# Editing a minibinder against a DUF3764 domain-containing protein

Target, a DUF3764 domain-containing protein or one domain of it: MAVTFVVNYEVKDFNIWKERFESNSENRDKAGIKATPYREIQDSNKVYVIGQAPSVEILQGMFGNPKFVELMKQAGVISEPNVVLLQNS

Starting binder, 88 residues: SNESPEEFVERIIRLGRRKIERRSGSNGNSNGLGGLSPKASRLFSEFTRIVLQFFFIFLLLLVPREDFEEALERFLEEFDEEAEEEFA

Folding the sequences together gives this model.
Amino acid sequence: MAVTFVVNYEVKDFNIWKERFESNSENRDKAGIKATPYREIQDSNKVYVIGQAPSVEILQGMFGNPKFVELMKQAGVISEPNVVLLQNS
Amino acid sequence: SNESPEEFVERIIRLGRRKIERRSGSNGNSNGLGGLSPKASRLFSEFTRIVLQFFFIFLLLLVPREDFEEALERFLEEFDEEAEEEFA
């Protein structure tokens, strides 16, 4: 049911990304998504979002779908996002 | 009313349901529940899955709200065109 995820991608401008991340917390809460942002110590524009989401099926394979390329580019994402889906024991 | 992004997504899904019902020959006996043919149901399920993926992209990759809404409205229009072709 609920899934732990790690999503990582590179952004054009970390400060713009962080401002948007903070402003979007209520929308994530309403959708049942918990998310904590991180950035790489050695590359300040590589971000990691670690959290929990209510559905695993929606997350699998979505970042490889060419339908979303333009939207991700509009978001300032400059690399293909990688997602790892995790379960607890 | 003040529509949240989640409420906007729900509205897009409801509009997609209405479009596939109209194109597939539903008799208007819909209150948001079943009644779609197997083909129409498959197309609507795929539409819904993609809409939810757009929503997760908005939430996780932080797409500006205006760009996200425009993308979903375009996708709804594309879906209506697809349904028109499939059931013409």

The target's site combined strand residues F5, V7 and Y9 with helical stretches around W17 to A31, E57 to L59 and K67 to A75. The binder met it mainly through helix 2 and the following loop. All structures and outcomes here are model predictions, untested by experiment. Each mutant was compared with the reference, the best design up to that point.

## F58->I

With F58->I, predicted binding weakened sharply. In helix 2, F58 had rested against target N24 and N27, its backbone hydrogen-bonding to N24. The mutant could not be placed reliably, perhaps because branched isoleucine fitted poorly where a flat ring had lain.

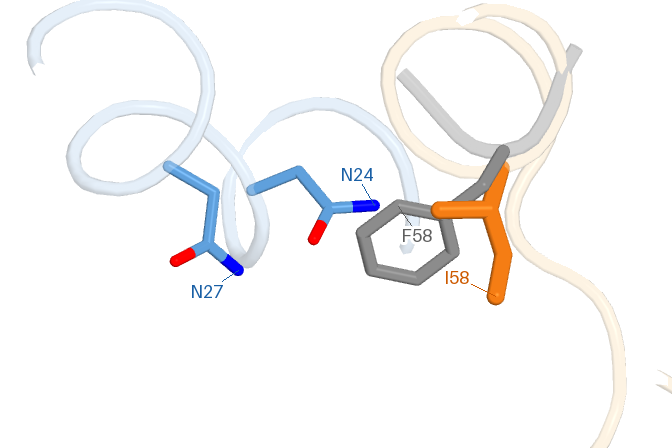
F58->I beside target N24 and N27, with the old side chain gray, the new one orange and target residues blue. Throughout, dashed lines are the polar contacts of just the one model drawn; some don't hold up in repeat predictions, and the text doesn't count them.

## D67->H

The D67->H mutant's affinity was estimated to be higher than the reference's, and the edit was kept. This helix 3 position touched target Q74 before and after, while binder L62 gained contact with target N24. The ring may have offered a broader packing surface, but the contacts gave no clear explanation.

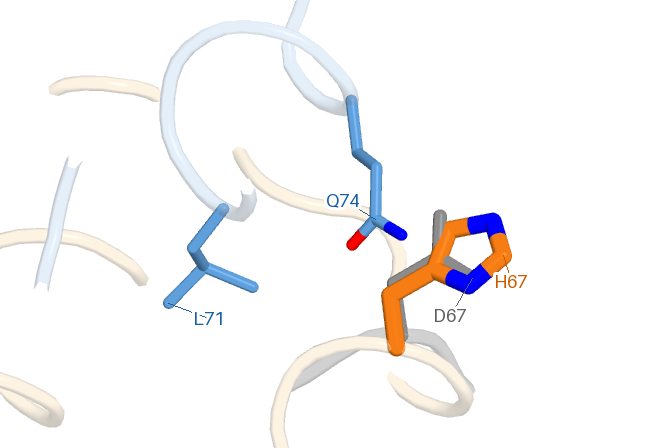
D67->H near target L71 and Q74.

## F58->Y, L60->T and P64->E

These edits were evaluated together, and the predicted effect on binding was strongly unfavorable. Y58 added a hydrogen bond to target N24 but left N27. The smaller T60 lost leucine's packing on target F5 and its backbone bond to Y9. In the loop, E64 added a salt bridge to target R20. The new polar contacts apparently could not offset the losses.

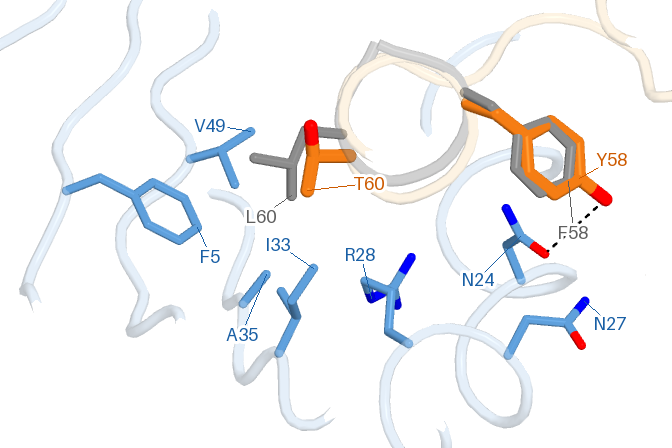
L60->T and F58->Y among target F5, N24, N27, R28 and I33.

## L61->I, F68->V and E78->N

With these edits, modelled binding fell steeply. Loop residue 61 still met target Y9, F63 and M72, but no longer reached P81. In helix 3, position 68 only grazed target L71 either way, while neutral N78 gave up the salt bridge to target K67. Lost reach and lost charge were both plausible causes.

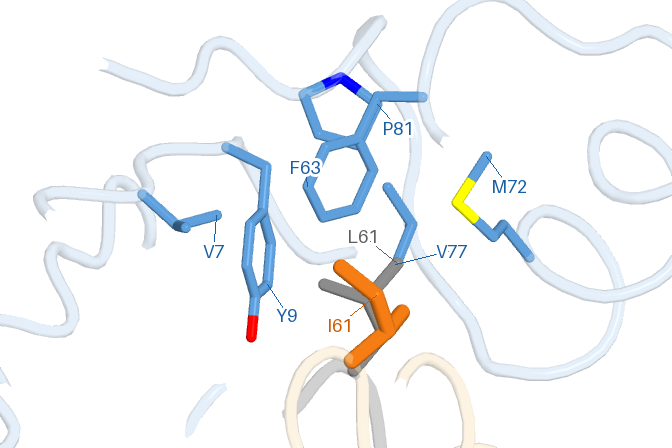
L61->I with target Y9, F63, M72 and P81.

## Q53->N, L60->T, L62->G and P64->E

This mutant's estimated affinity exceeded the reference's, and all four edits were carried forward. In helix 2, the shorter N53 kept glutamine's hydrogen bond to the backbone of target I58 and added one to that of Q60. T60 held the backbone bond to target Y9, while binder F56 took over the packing on target F5. G62 shed leucine's contacts with target W17, R20, F21 and N24, and E64 paired with R20.

L60->T and P64->E had also appeared alongside F58->Y, so their value may have depended on their neighbours. Glycine perhaps let the loop settle differently, although no edit was isolated.

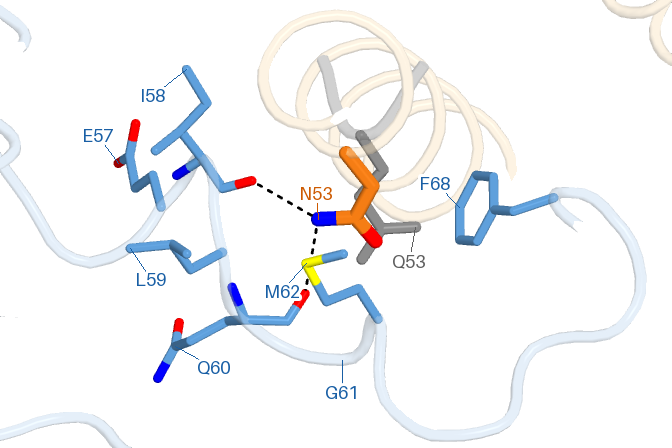
Q53->N beside target I58, Q60, M62 and F68.

## F54->M, I57->V, R74->K and E78->Y

The computed verdict on this set was strongly unfavorable. In helix 2, M54 lost contact with target K67. Where I57 had reached target M62, F68, L71 and M72, the shorter valine met only M72. Position 74 stayed peripheral, and Y78 lay against target K67. Thinner coverage of this hydrophobic patch probably contributed.

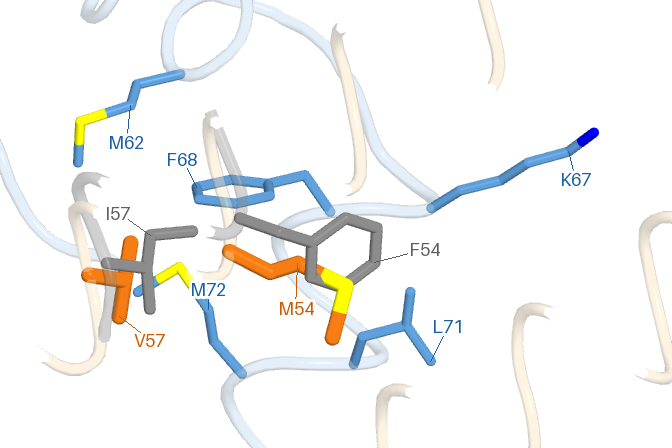
I57->V and F54->M against target M62, K67, F68, L71 and M72.

## F54->K

With F54->K alone, predicted binding dropped sharply. The ring had covered target K67, F68 and L71, and no dependable arrangement emerged without it. Lysine would bring a positive charge to a greasy patch beside another lysine, a likely mismatch.

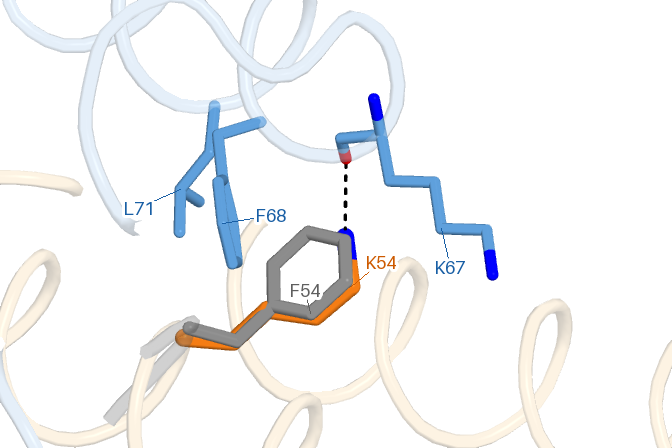
F54->K by target K67, F68 and L71.

## R49->Q, L52->V, L61->I and G62->N

This mutant's affinity was estimated to be far below the reference's. In helix 2, position 49 switched its hydrogen bond from the backbone of target Q60 to that of E57, and V52 still touched target I58. I61 lost contact with target V77 and a backbone bond to W17. N62 bonded to W17's backbone and met R20 and F21, which glycine had only brushed. Refilling that space may have strained the loop.

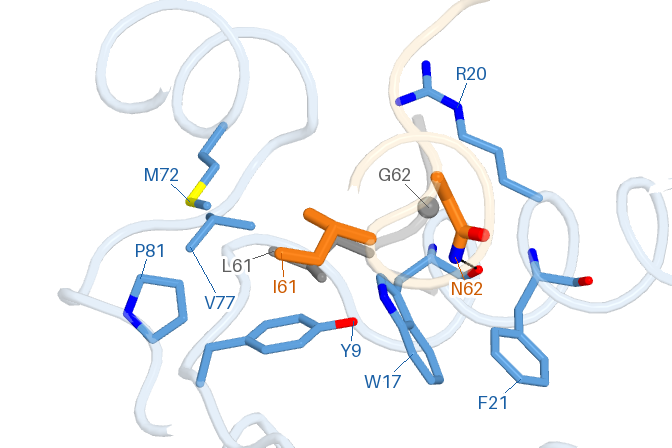
L61->I and G62->N among target Y9, W17, R20, F21, M72 and V77.

## E6->D, R49->L, F56->N and F68->L

Evaluated together, these edits were predicted to be highly unfavorable, and the binder shifted on the target. D6 in helix 1 gained a salt bridge to target K30, L49 lost the bond to target Q60, and binder position 68 stayed marginal. F56 had nestled among target F5, V7, I58, L59 and M62, whereas N56 merely skimmed A31. Losing that hydrophobic anchor was the likeliest cause.

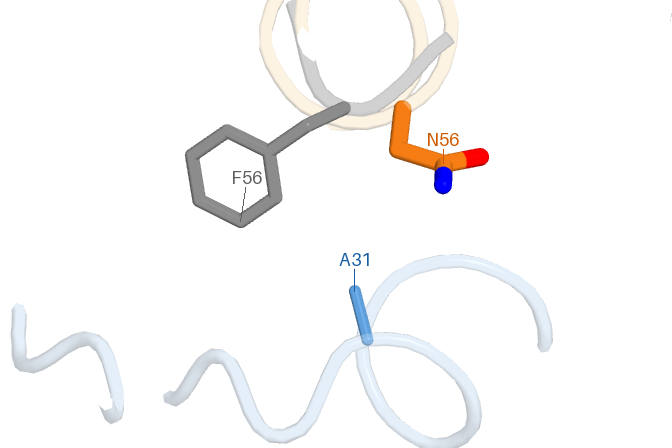
F56->N near target A31, with the old binder laid onto the new pose.

## L52->F, F55->M, V63->Y and E64->Y

With these edits, expected binding weakened greatly. Binder L52 had touched target I58, F55 had touched A31, V63 had met L71, and E64 had paired with R20. The new complex was too uncertain to interpret. Three bulkier rings may have crowded the interface, and tyrosine could not supply glutamate's charge.

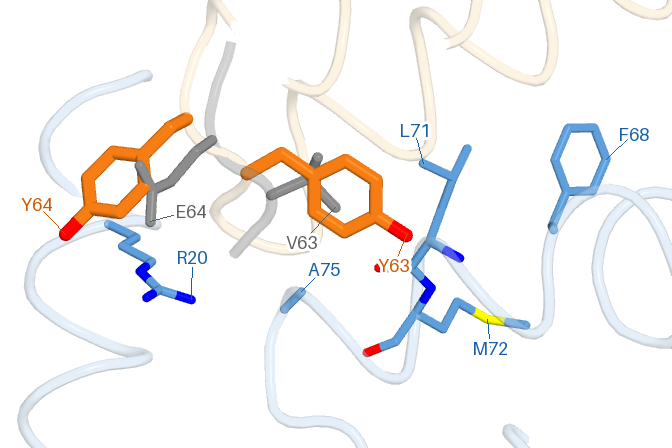
V63->Y and E64->Y near target R20, F68, L71, M72 and A75.

## L59->Y

The L59->Y mutant's estimated affinity was much lower than the reference's. In helix 2, leucine had fitted against target N27 and R28, with a backbone hydrogen bond to R28. The mutant found no convincing position, suggesting too little room for a long, rigid ring.

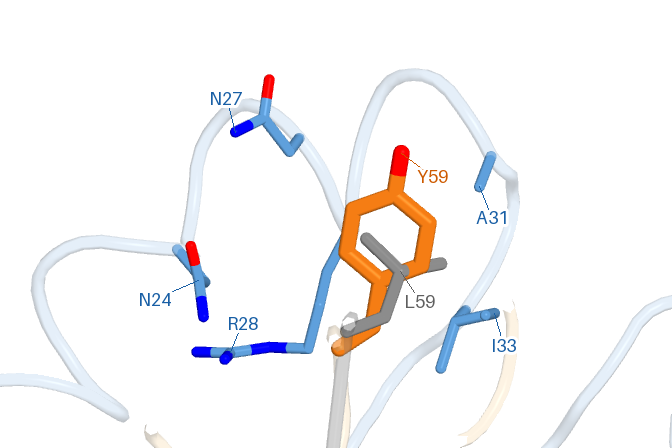
L59->Y among target N24, N27, R28, A31 and I33.

## R49->M, F54->I, L61->I and E78->D

The predicted effect of this combination was strongly unfavorable. M49 lost the hydrogen bond to target Q60, and I54 kept target F68 but lost K67 and L71. I61 gained target F63 while leaving M72 and V77. Position 78 went from slight contact with target K67 to nothing steady. Isoleucine's early branching may have limited its reach at both 54 and 61.

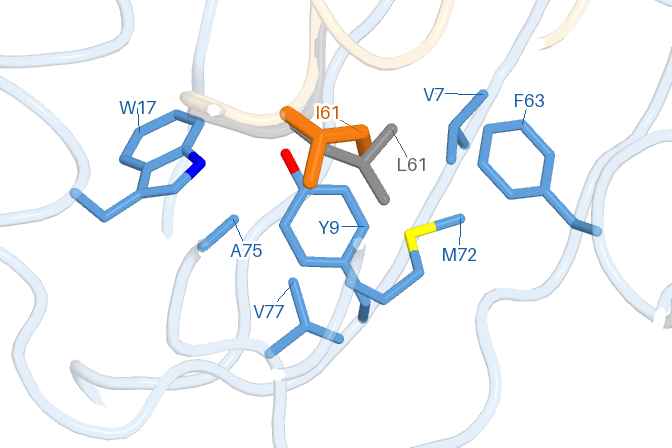
L61->I with target Y9, W17, F63, M72 and V77.

## E6->L, E46->R and L61->M

With these edits, predicted binding improved, and the mutant became the reference. L6 settled against target K30, which glutamate had hardly touched. Position 46 in helix 2 made no steady contact either way. M61 kept target Y9, M72 and V77 and extended to P81, though the backbone bond to W17 disappeared. Flexible, unbranched methionine plausibly suited this pocket, but the gain could not be assigned to one edit.

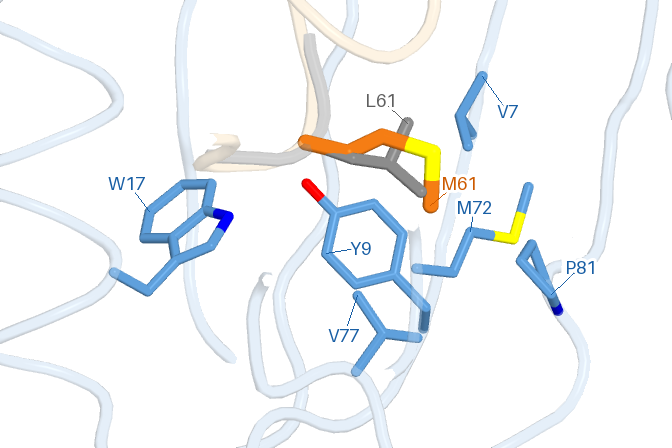
M61, from L61->M, among target Y9, W17, M72, V77 and P81.

## F56->L, F58->L and V63->Y

This mutant's affinity was estimated to be far lower than the reference's, and its placement was unreliable. The edits removed the rings lying in the target's F5 and V7 pocket and against its N24, and enlarged the valine facing its L71 and A75. Hydrophobicity alone seemed insufficient without the matching shape.

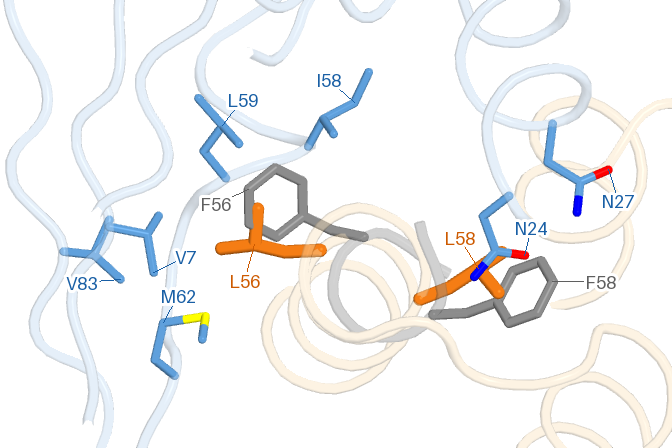
F56->L and F58->L near target V7, N24, N27, I58, L59 and M62.

## N53->Q, M61->L, E64->D and F75->Y

The computed call on this set was about neutral, so the reference stayed. Q53 still bonded to the backbone of target I58, and L61 traded target P81 for F63. The shorter D64 lost target R20, while Y75 in helix 3 met target K67 as phenylalanine had. Unless opposing effects cancelled, neither methionine nor the R20 salt bridge was essential.

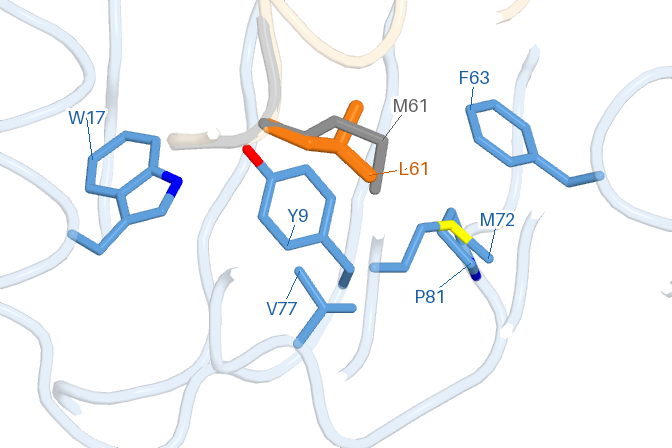
M61->L among target Y9, F63, M72, V77 and P81.

## P5->L, L52->I and N53->H

With these edits, modelled binding weakened. L5 in helix 1 still touched target N27, and I52 still touched target I58. H53 kept the bond to I58's backbone and added a bond to target Q60 and packing on G61, while binder F56 lost target I58. These contacts did not readily explain the decline.

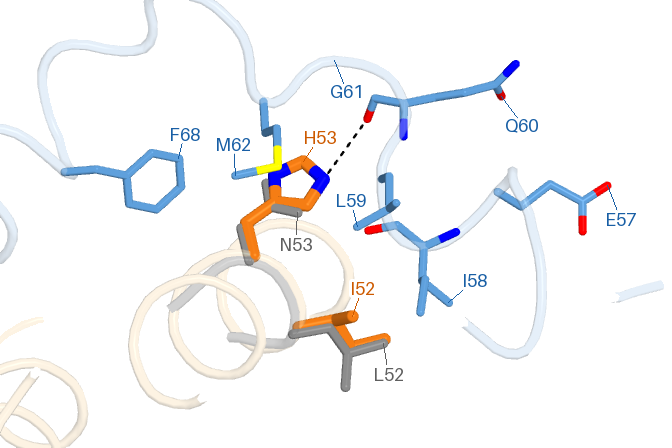
N53->H and L52->I beside target I58, Q60, G61, M62 and F68.

## The final design

The best design carried E6->L, E46->R, Q53->N, L60->T, L61->M, L62->G, P64->E and D67->H. Its predicted binding was far better than the starting binder's, and its interface was modelled with confidence.

Final binder: SNESPLEFVERIIRLGRRKIERRSGSNGNSNGLGGLSPKASRLFSRFTRIVLNFFFIFLTMGVEREHFEEALERFLEEFDEEAEEEFA

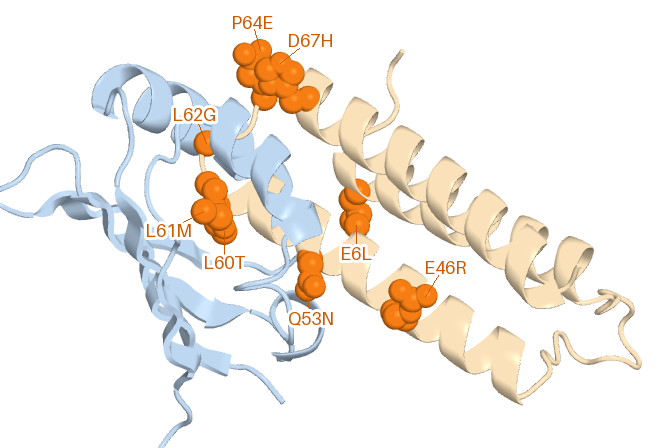
The final complex, with the target pale blue, the binder pale orange and side chains that differ from the start as orange spheres.

## What the target wants from a binder

The predictions favored a hydrophobic helix 2, with F54 and I57 covering target F68 and L71, F56 filling the pocket at target F5 and V7, F58 lying against target N24, and L59 fitting beside target R28. They favored methionine or leucine at binder position 61, facing target Y9, M72 and V77.

Around that core, the preferred designs had an amide at 53 bonding to the backbone of target I58, and histidine at 67 against target Q74. Threonine at 60 and glycine at 62 were favored as part of a group, and glutamates at 64 and 78 complemented target R20 and K67.

The clearest things to avoid were lysine at 54, isoleucine at 58 and tyrosine at 59, each predicted to be very costly alone. Replacing F56, shortening I57, or placing isoleucine at 61 or tyrosine at 63 also looked risky, though these were tried only alongside other edits.